User: The target is a tautomerase cis-CaaD-like domain-containing protein from leotiomyceta.

Target sequence: MPTWDIKHSPNTITAAEKEQLAKSITSLYVSRGLPAFYVQIHFSEDIPGTAFVGGEPHANFAAVTIYHVARAFKSDEAKRRFLASVDEILNPVFEPKGMDWEYFIAEASRDLWKMNGLVPPEPGSEGEKKWAEVNKAVKL

Starting minibinder: HLISDEELFRRTLSDFEYPDADAESIEGTPRARRIRAVFAAGPNSAEQVARLTRYERMAVDFVRREARRINAAAQ

In silico complex, binder last:
């Protein structure tokens, strides 16, 4: 957590763009106090002929699913600000290519979350500080 | 209204938190204090920046860039 699944049409996102997206998305959460290794990003291409939008084949689309666990937005205004930051990251990649794209954020309970078989430490705890410092889920 | 780096940093931290977290547990951490010290030093922050981890520097850079973008749009 956070986990970003970026499913996209074949040959629509370059390796250089994936690296830049990974860095920008990580900065988004690290600025909010999350350990960097909490941020996971998975790119996958559609198998040709298997993606449909509005019942029609589509070859220039990105479907982004964002999962947040445990943390939530303080207000509707905080949500709007976060979405604006997401747009600043994604627009430069998708807009120049004339892509259609969509994202949404799903939220999950802290109680249903483990890393390397471990229960993540409480926010602000010495355990979270240690995980952030070593950038890995480790026994405390 | 123009936003300072420090004001944006506090808002960024508080906008996305655990549901029952309090302000002291969010803003009172050693990490948060180190980053705020950078913003408080202003243009002469080299000493404070040198004490940051790589990821703390990423957070500073994000806040600075975002504050500039927000302030440019407010004009």
């Amino acid at each position: 957590m956070p986990t970003w699944d970026i499913k996209h049409s074949p040959n629509t996102i370059t390796a250089a763009e994936k690296e830049q997206l990974a860095k920008s998305i990580t900065s988004l959460y690290v600025s909010r106090g999350l350990p960097a290794f909490y941020v996971q990003i998975h790119f996958s291409e559609d198998i040709p002929g298997t993606a449909f939008v509005g019942g029609e084949p589509h070859a220039n689309f990105a479907a982004v699913t964002i999962y947040h666990v445990a943390r939530a937005f303080k207000s509707d205004e905080a949500k709007r600000r976060f979405l604006a930051s997401v747009d600043e990251i994604l627009n430069p990649v998708f807009e120049p290519k004339g892509m259609d794209w969509e994202y949404f954020i799903a939220e999950a309970s802290r109680d249903l979350w483990k890393m390397n078989g471990l229960v993540p430490p409480e926010p602000g705890s010495e355990g979270e500080k240690k995980w952030a410092e070593v950038n890995k889920a480790v026994k405390l | 209204h123009l936003i300072s780096d420090e004001e944006l940093f506090r808002r960024t931290l508080s906008d996305f938190e655990y549901p029952d977290a309090d302000a002291e547990s969010i803003e009172g951490t050693p990490r948060a204090r180190r980053i705020r010290a950078v913003f408080a030093a202003g243009p002469n922050s080299a000493e404070q920046v040198a004490r940051l981890t790589r990821y703390e520097r990423m957070a500073v850079d994000f806040v600075r860039r975002e504050a500039r973008r927000i302030n440019a749009a407010a004009q």

All structures and effects discussed here come from a model's predictions, not from measurement. What does A21D do to the binder?

Model: The mutant is predicted to bind far worse. The binder's Ala21 sits in a loop with no steady target contact, and with aspartate there the model cannot place the binder reliably. The contacts do not explain the loss, and the starting design remains the parent sequence.

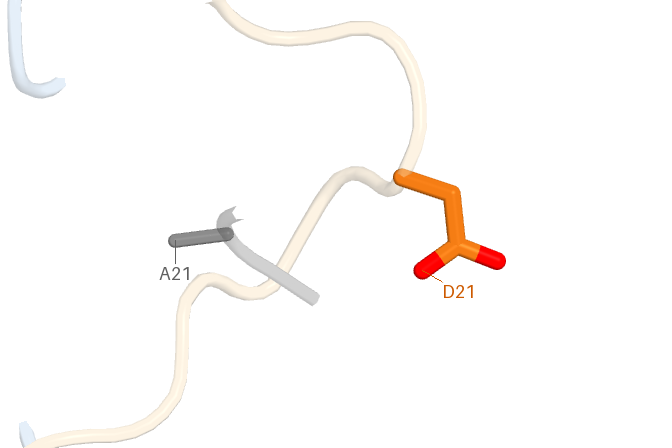
A21D laid onto the parent's pose, with the old side chain gray and the new one orange; target residues, blue in close-ups, are too distant to appear here. Each close-up shows one of several predicted models, with close polar atoms joined by dashes; the text counts only contacts that most of the models share.

User: What about R11E, A59L and F62P together?

Model: They bring a large predicted loss and are dropped. In the parent, Arg11 in helix 1 lies against the target's Arg81, while Ala59 and Phe62 in helix 5 cover target residues Ser27, Leu28, Val30 and Ser31. The mutant has no dependable pose. Proline plausibly disrupts helix 5, but its effect cannot be separated from the other two.

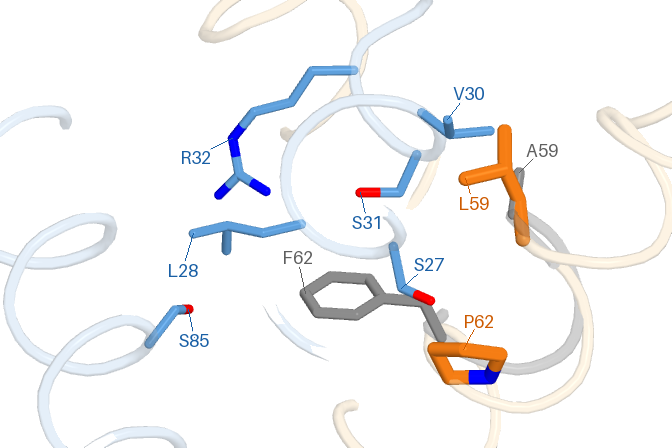
F62P and A59L laid onto the parent's pose, by target Ser27, Leu28, Val30 and Ser31.

User: How does R31F fare?

Model: This mutant is predicted to bind better and becomes the parent sequence. Arg31, in the binder's helix 3, hydrogen-bonds to the backbone of the target's Val30, whereas Phe31 rests on the target's Gly33. Glycine leaves its backbone exposed, which probably offers a good seat for a flat, nonpolar ring.

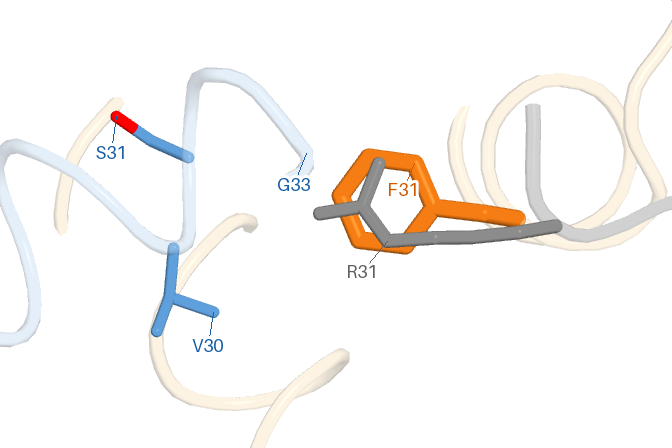
R31F beside target Val30, Ser31 and Gly33.

User: What happens with R11L?

Model: By the model, it is less likely to bind, so the parent keeps Arg11. Leucine still touches the target's Arg81 and removes a close pairing of positive charges, which might seem helpful. However, the binder's loop adjusts: Phe16 loses target Ala72, Tyr18 loses target Ala70, and Asp20 approaches the target's similarly charged Glu122. These changes may outweigh new polar bonds to the target's Arg32.

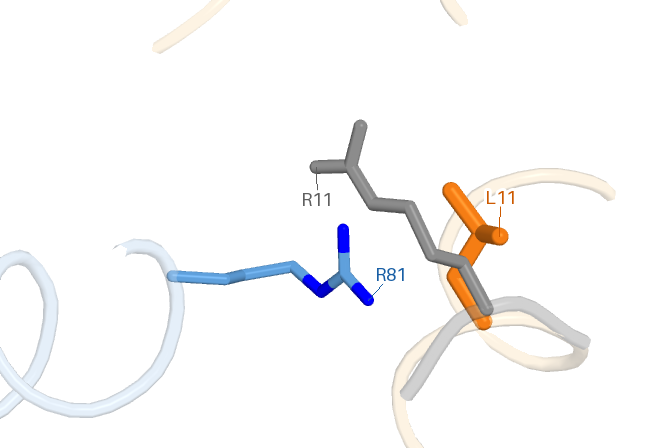
R11L next to target Arg81.

User: And F31Q?

Model: The predicted loss is large, and Phe31 stays. The ring's contact with target Gly33 disappears, the pose shifts, and glutamine only grazes the target's Ala132 and Glu133. Some contacts form elsewhere, but the binder's loop loses packing and its Met58 leaves target Ser27. A flexible polar side chain seems unable to hold helix 3 as the ring does.

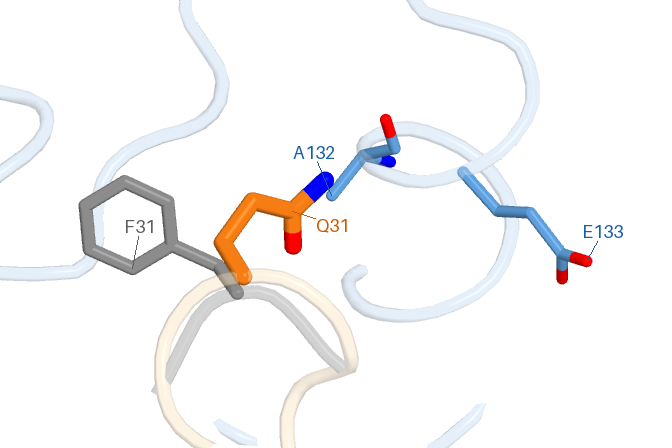
F31Q with the old binder laid onto the new pose, near target Ala132 and Glu133.

User: What comes of combining R11Q, D15S and F16Y?

Model: Predicted binding is about the same, and the parent sequence is retained. The binder's Gln11 hydrogen-bonds to target Arg81, replacing a like-charge contact. Ser15, in helix 1, keeps the backbone hydrogen bond with target Lys74 but gives up aspartate's salt bridge to Arg81 and contact with Ala78. In the loop, Tyr16 fills much the same pocket as phenylalanine and adds a hydrogen bond to target His68. Gains and losses may cancel, or each may be small.

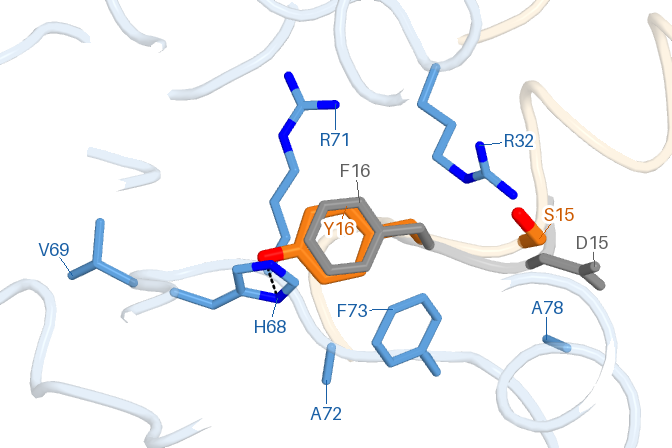
F16Y and D15S among target Arg32, His68, Arg71, Ala72, Phe73 and Ala78.

User: What does Y55D do?

Model: It gives a predicted gain and is carried forward. Tyr55, in the binder's helix 5, lies against the target's Ala36 and Asn135 and hydrogen-bonds to the latter. Asp55 instead touches target Val30, which the binder's Met58 now also reaches. The shorter side chain may let helix 5 settle more closely against the target. No salt bridge appears, so there is no clear role for the charge.

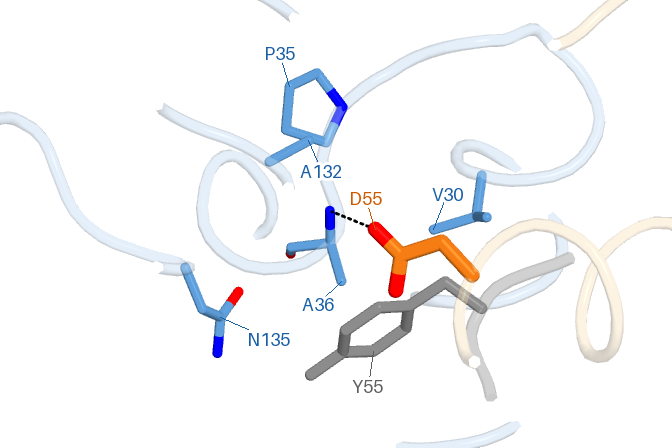
Y55D with target Val30, Pro35, Ala36, Ala132 and Asn135.

User: How about S4T, R11L and T12L?

Model: The triple mutant is more likely to bind, by the model, and becomes the parent sequence. Binder position 4, in a loop, makes no steady contact either way. In helix 1, Leu11 meets target Arg81 without charge repulsion, and Leu12 covers target Ser31 as well as the Arg32 that threonine touches. The binder's Phe31 gains target Val30, while its Leu13 slips off Arg32.

Broader nonpolar packing is a plausible explanation, but no single mutation can take the credit. R11L alone is a predicted loss in an earlier parent, so either its effect depends on context or the others compensate.

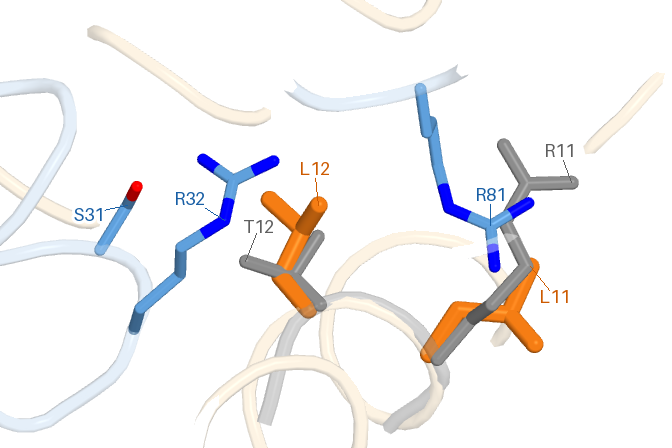
T12L and R11L against target Ser31, Arg32 and Arg81.

User: What does F31Q do in this parent?

Model: It is again predicted to bind worse, though less severely, and is not kept. The binder's Phe31 spans target Val30 and Gly33, while glutamine finds no lasting partner. In helix 5, Asp55 loses target Val30 and Met58 loses target Ser27, suggesting that the ring also steadies nearby contacts.

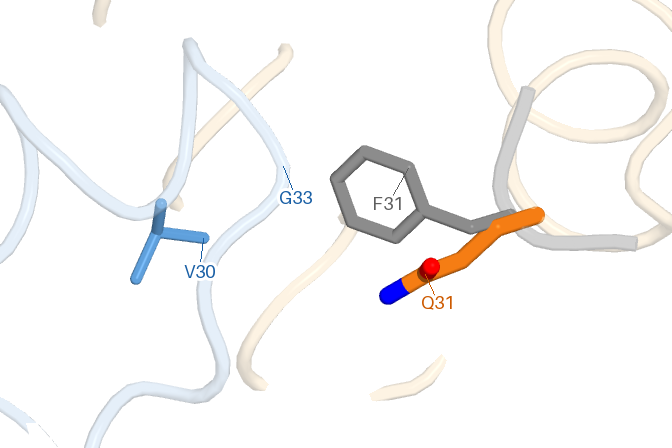
F31Q beside target Val30 and Gly33.

User: And L13Y, F16E and F62H together?

Model: The model makes this mutant far less likely to bind, so the parent stands. No reliable pose emerges. In the parent, Leu13 only skims the target and Phe62 lies on a target helix, while Phe16 nestles among target residues including Tyr29, Leu34, His68 and Phe73. Putting a charge in that largely nonpolar pocket is probably costly, although this mutant does not isolate it.

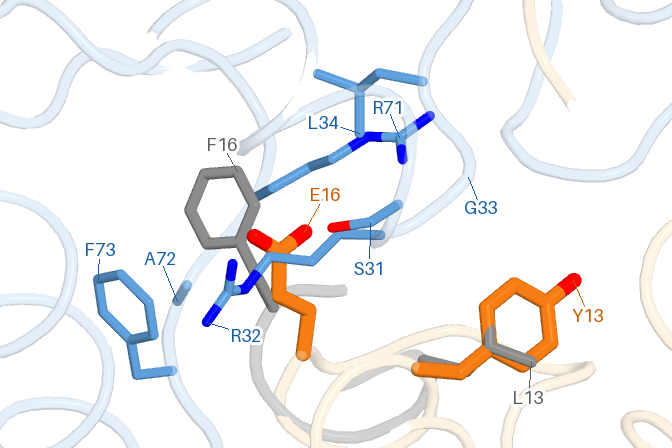
F16E and L13Y near target Arg32, Gly33, Leu34, Arg71 and Phe73.

User: What about F62H alone?

Model: Predicted binding is essentially unchanged, and the parent keeps Phe62. Histidine lies on the same target residues, Ser27, Leu28 and Ser31, so a flat ring seems adequate even when it is more polar. This also suggests that F62H alone does not account for the preceding loss.

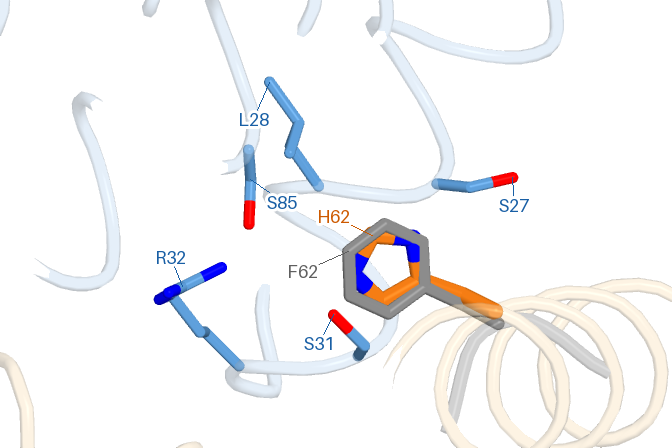
F62H with target Ser27, Leu28, Ser31, Arg32 and Ser85.

User: How does L8E turn out?

Model: It is a predicted loss and is set aside. Leu8, in the binder's helix 1, just brushes target Arg81. Glutamate could in principle pair with that arginine, but it makes no stable contact. Meanwhile, the binder's Leu12 loses target Ser31, and Phe16 loses its backbone hydrogen bond to target Arg71, which may contribute. A nearby opposite charge does not guarantee a salt bridge.

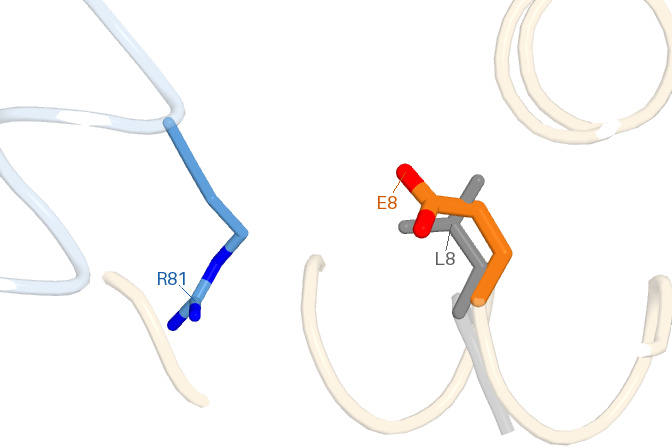
L8E near target Arg81.

User: What is the effect of F31D?

Model: The mutant is predicted to bind worse, so Phe31 remains. Aspartate does not replace the ring's packing against target Val30 and Gly33, and the binder's Asp55 also loses Val30. As with arginine and glutamine, a polar side chain appears less suited to this patch than phenylalanine.

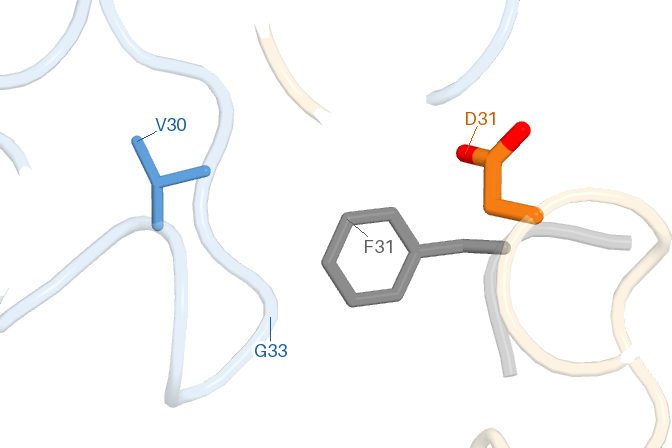
F31D beside target Val30 and Gly33.

User: And L11F?

Model: It makes little difference to predicted binding, and Leu11 is kept. Both side chains lie against target Arg81, so the larger ring finds no new partner. The binder's Tyr18 loses its hydrogen bond and packing with target Arg110, without an evident net cost.

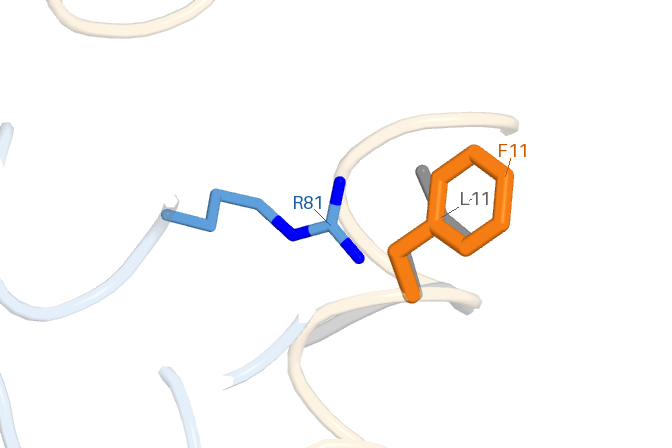
L11F next to target Arg81.

User: What does L13Y do by itself?

Model: Binding becomes less likely, by the model, and the parent is unchanged. Leu13 in helix 1 hardly reaches the target, whereas tyrosine presses on the target's Arg32 and Gly33. Other contacts form too, but the binder's Leu12 leaves target Ser31, and Phe16 loses target Ala72 and its backbone hydrogen bond to Arg71. The added bulk may unsettle its neighbours, though the same Phe16 losses accompany the neutral F62H, so they are not a sufficient explanation.

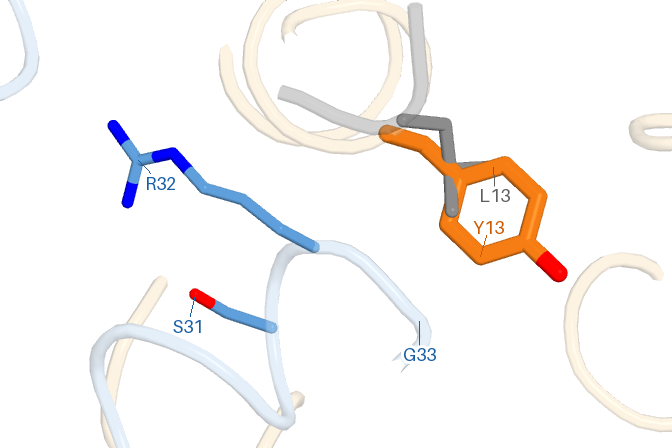
L13Y with target Ser31, Arg32 and Gly33.

User: What about D15T, F16S and M58S?

Model: This combination is predicted to bind far worse and is discarded. The model finds no convincing placement for it. Threonine lacks the charge that pairs the binder's Asp15 with target Arg81, serine is too small to fill Phe16's pocket, and shortening Met58 probably sacrifices contact with target Thr26 and Ser27. Any or all of these could contribute.

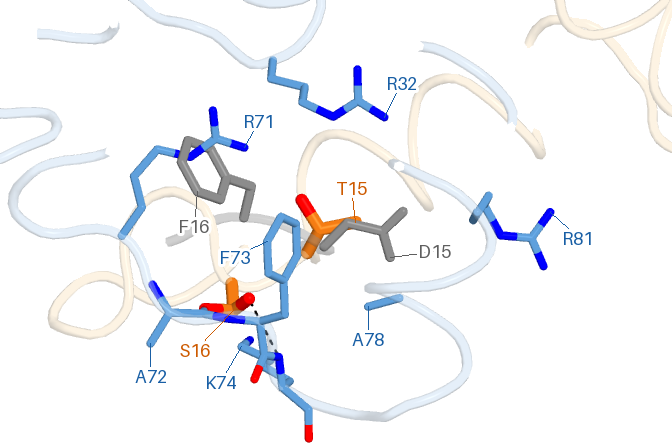
F16S and D15T among target Arg32, Arg71, Phe73, Lys74, Ala78 and Arg81.

User: How does F62L compare with the parent?

Model: It produces a large predicted loss, so Phe62 stays. Leucine still touches target Ser27, Leu28 and Ser31, but the binder's Leu12 loses Ser31 and its Tyr18 loses target Arg110. The latter also happens in the neutral L11F, so the contacts explain the size of the drop poorly. Since histidine is tolerated here, ring shape probably matters more than hydrophobicity.

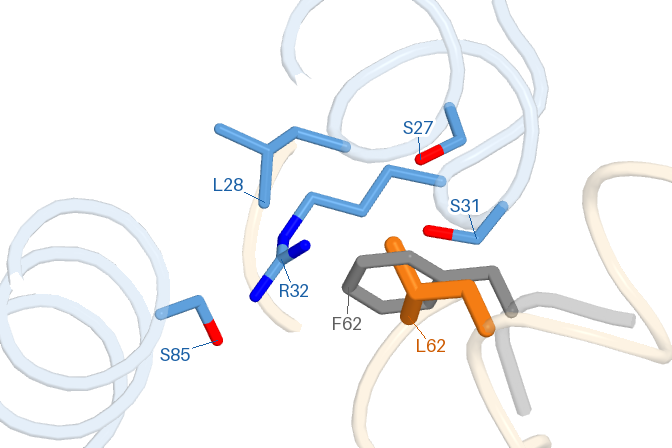
F62L with target Ser27, Leu28, Ser31, Arg32 and Ser85.

User: And L11A, L12M and R54N together?

Model: The mutant is less likely to bind, by the model, and is not adopted. Ala11 scarcely reaches target Arg81, while Met12 keeps leucine's contacts with target Ser31 and Arg32. In helix 5, Asn54 loses arginine's glancing contact with target Ala36 and Asn135. The binder's Phe31 and Tyr18 also leave target Val30 and Arg110, respectively. Thinner packing may be responsible, but the mutations are not separated.

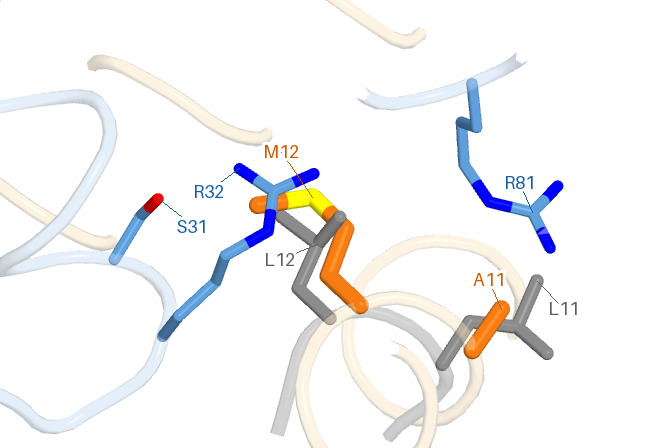
L12M and L11A against target Ser31, Arg32 and Arg81.

User: Which design is best overall, and what does this target want from a binder?

Model: The best carries S4T, R11L, T12L, R31F and Y55D. It is predicted to bind far better than the starting design, with a confidently modelled interface.

Final sequence: HLITDEELFRLLLSDFEYPDADAESIEGTPFARRIRAVFAAGPNSAEQVARLTRDERMAVDFVRREARRINAAAQ

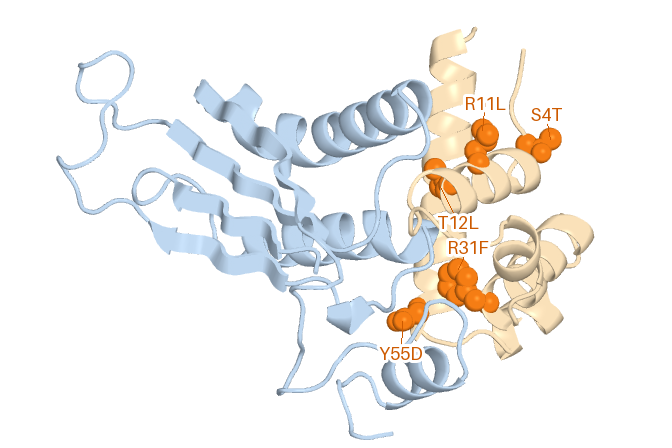
The whole final complex, with the target pale blue, the binder pale orange and side chains that differ from the start as orange spheres.

The predictions favor rings at three binder positions. Phe16 fills the pocket around target Tyr29, Leu34, His68 and Phe73, where tyrosine is tolerated in combination. Phe31 covers target Val30 and Gly33. Phenylalanine or histidine at position 62 lies over target Ser27, Leu28 and Ser31. They also favor aspartate over tyrosine at 55 and, as a set with Thr4, leucines at 11 and 12 against target Arg81, Ser31 and Arg32.

Polar contacts complete the modelled interface, though none is tested alone. The binder's Asp15, Glu17 and Arg69 form salt bridges with target Arg81, Arg71 and Glu88, respectively, and the backbones of residues 15 and 17 pair with target Lys74 and Ala72.

The predictions argue against polar side chains at binder position 31, leucine at 62, tyrosine at 13, glutamate at 8 and aspartate at 21. Small or charged residues at 16 and proline at 62 also look best avoided, although that evidence comes only from combined mutations.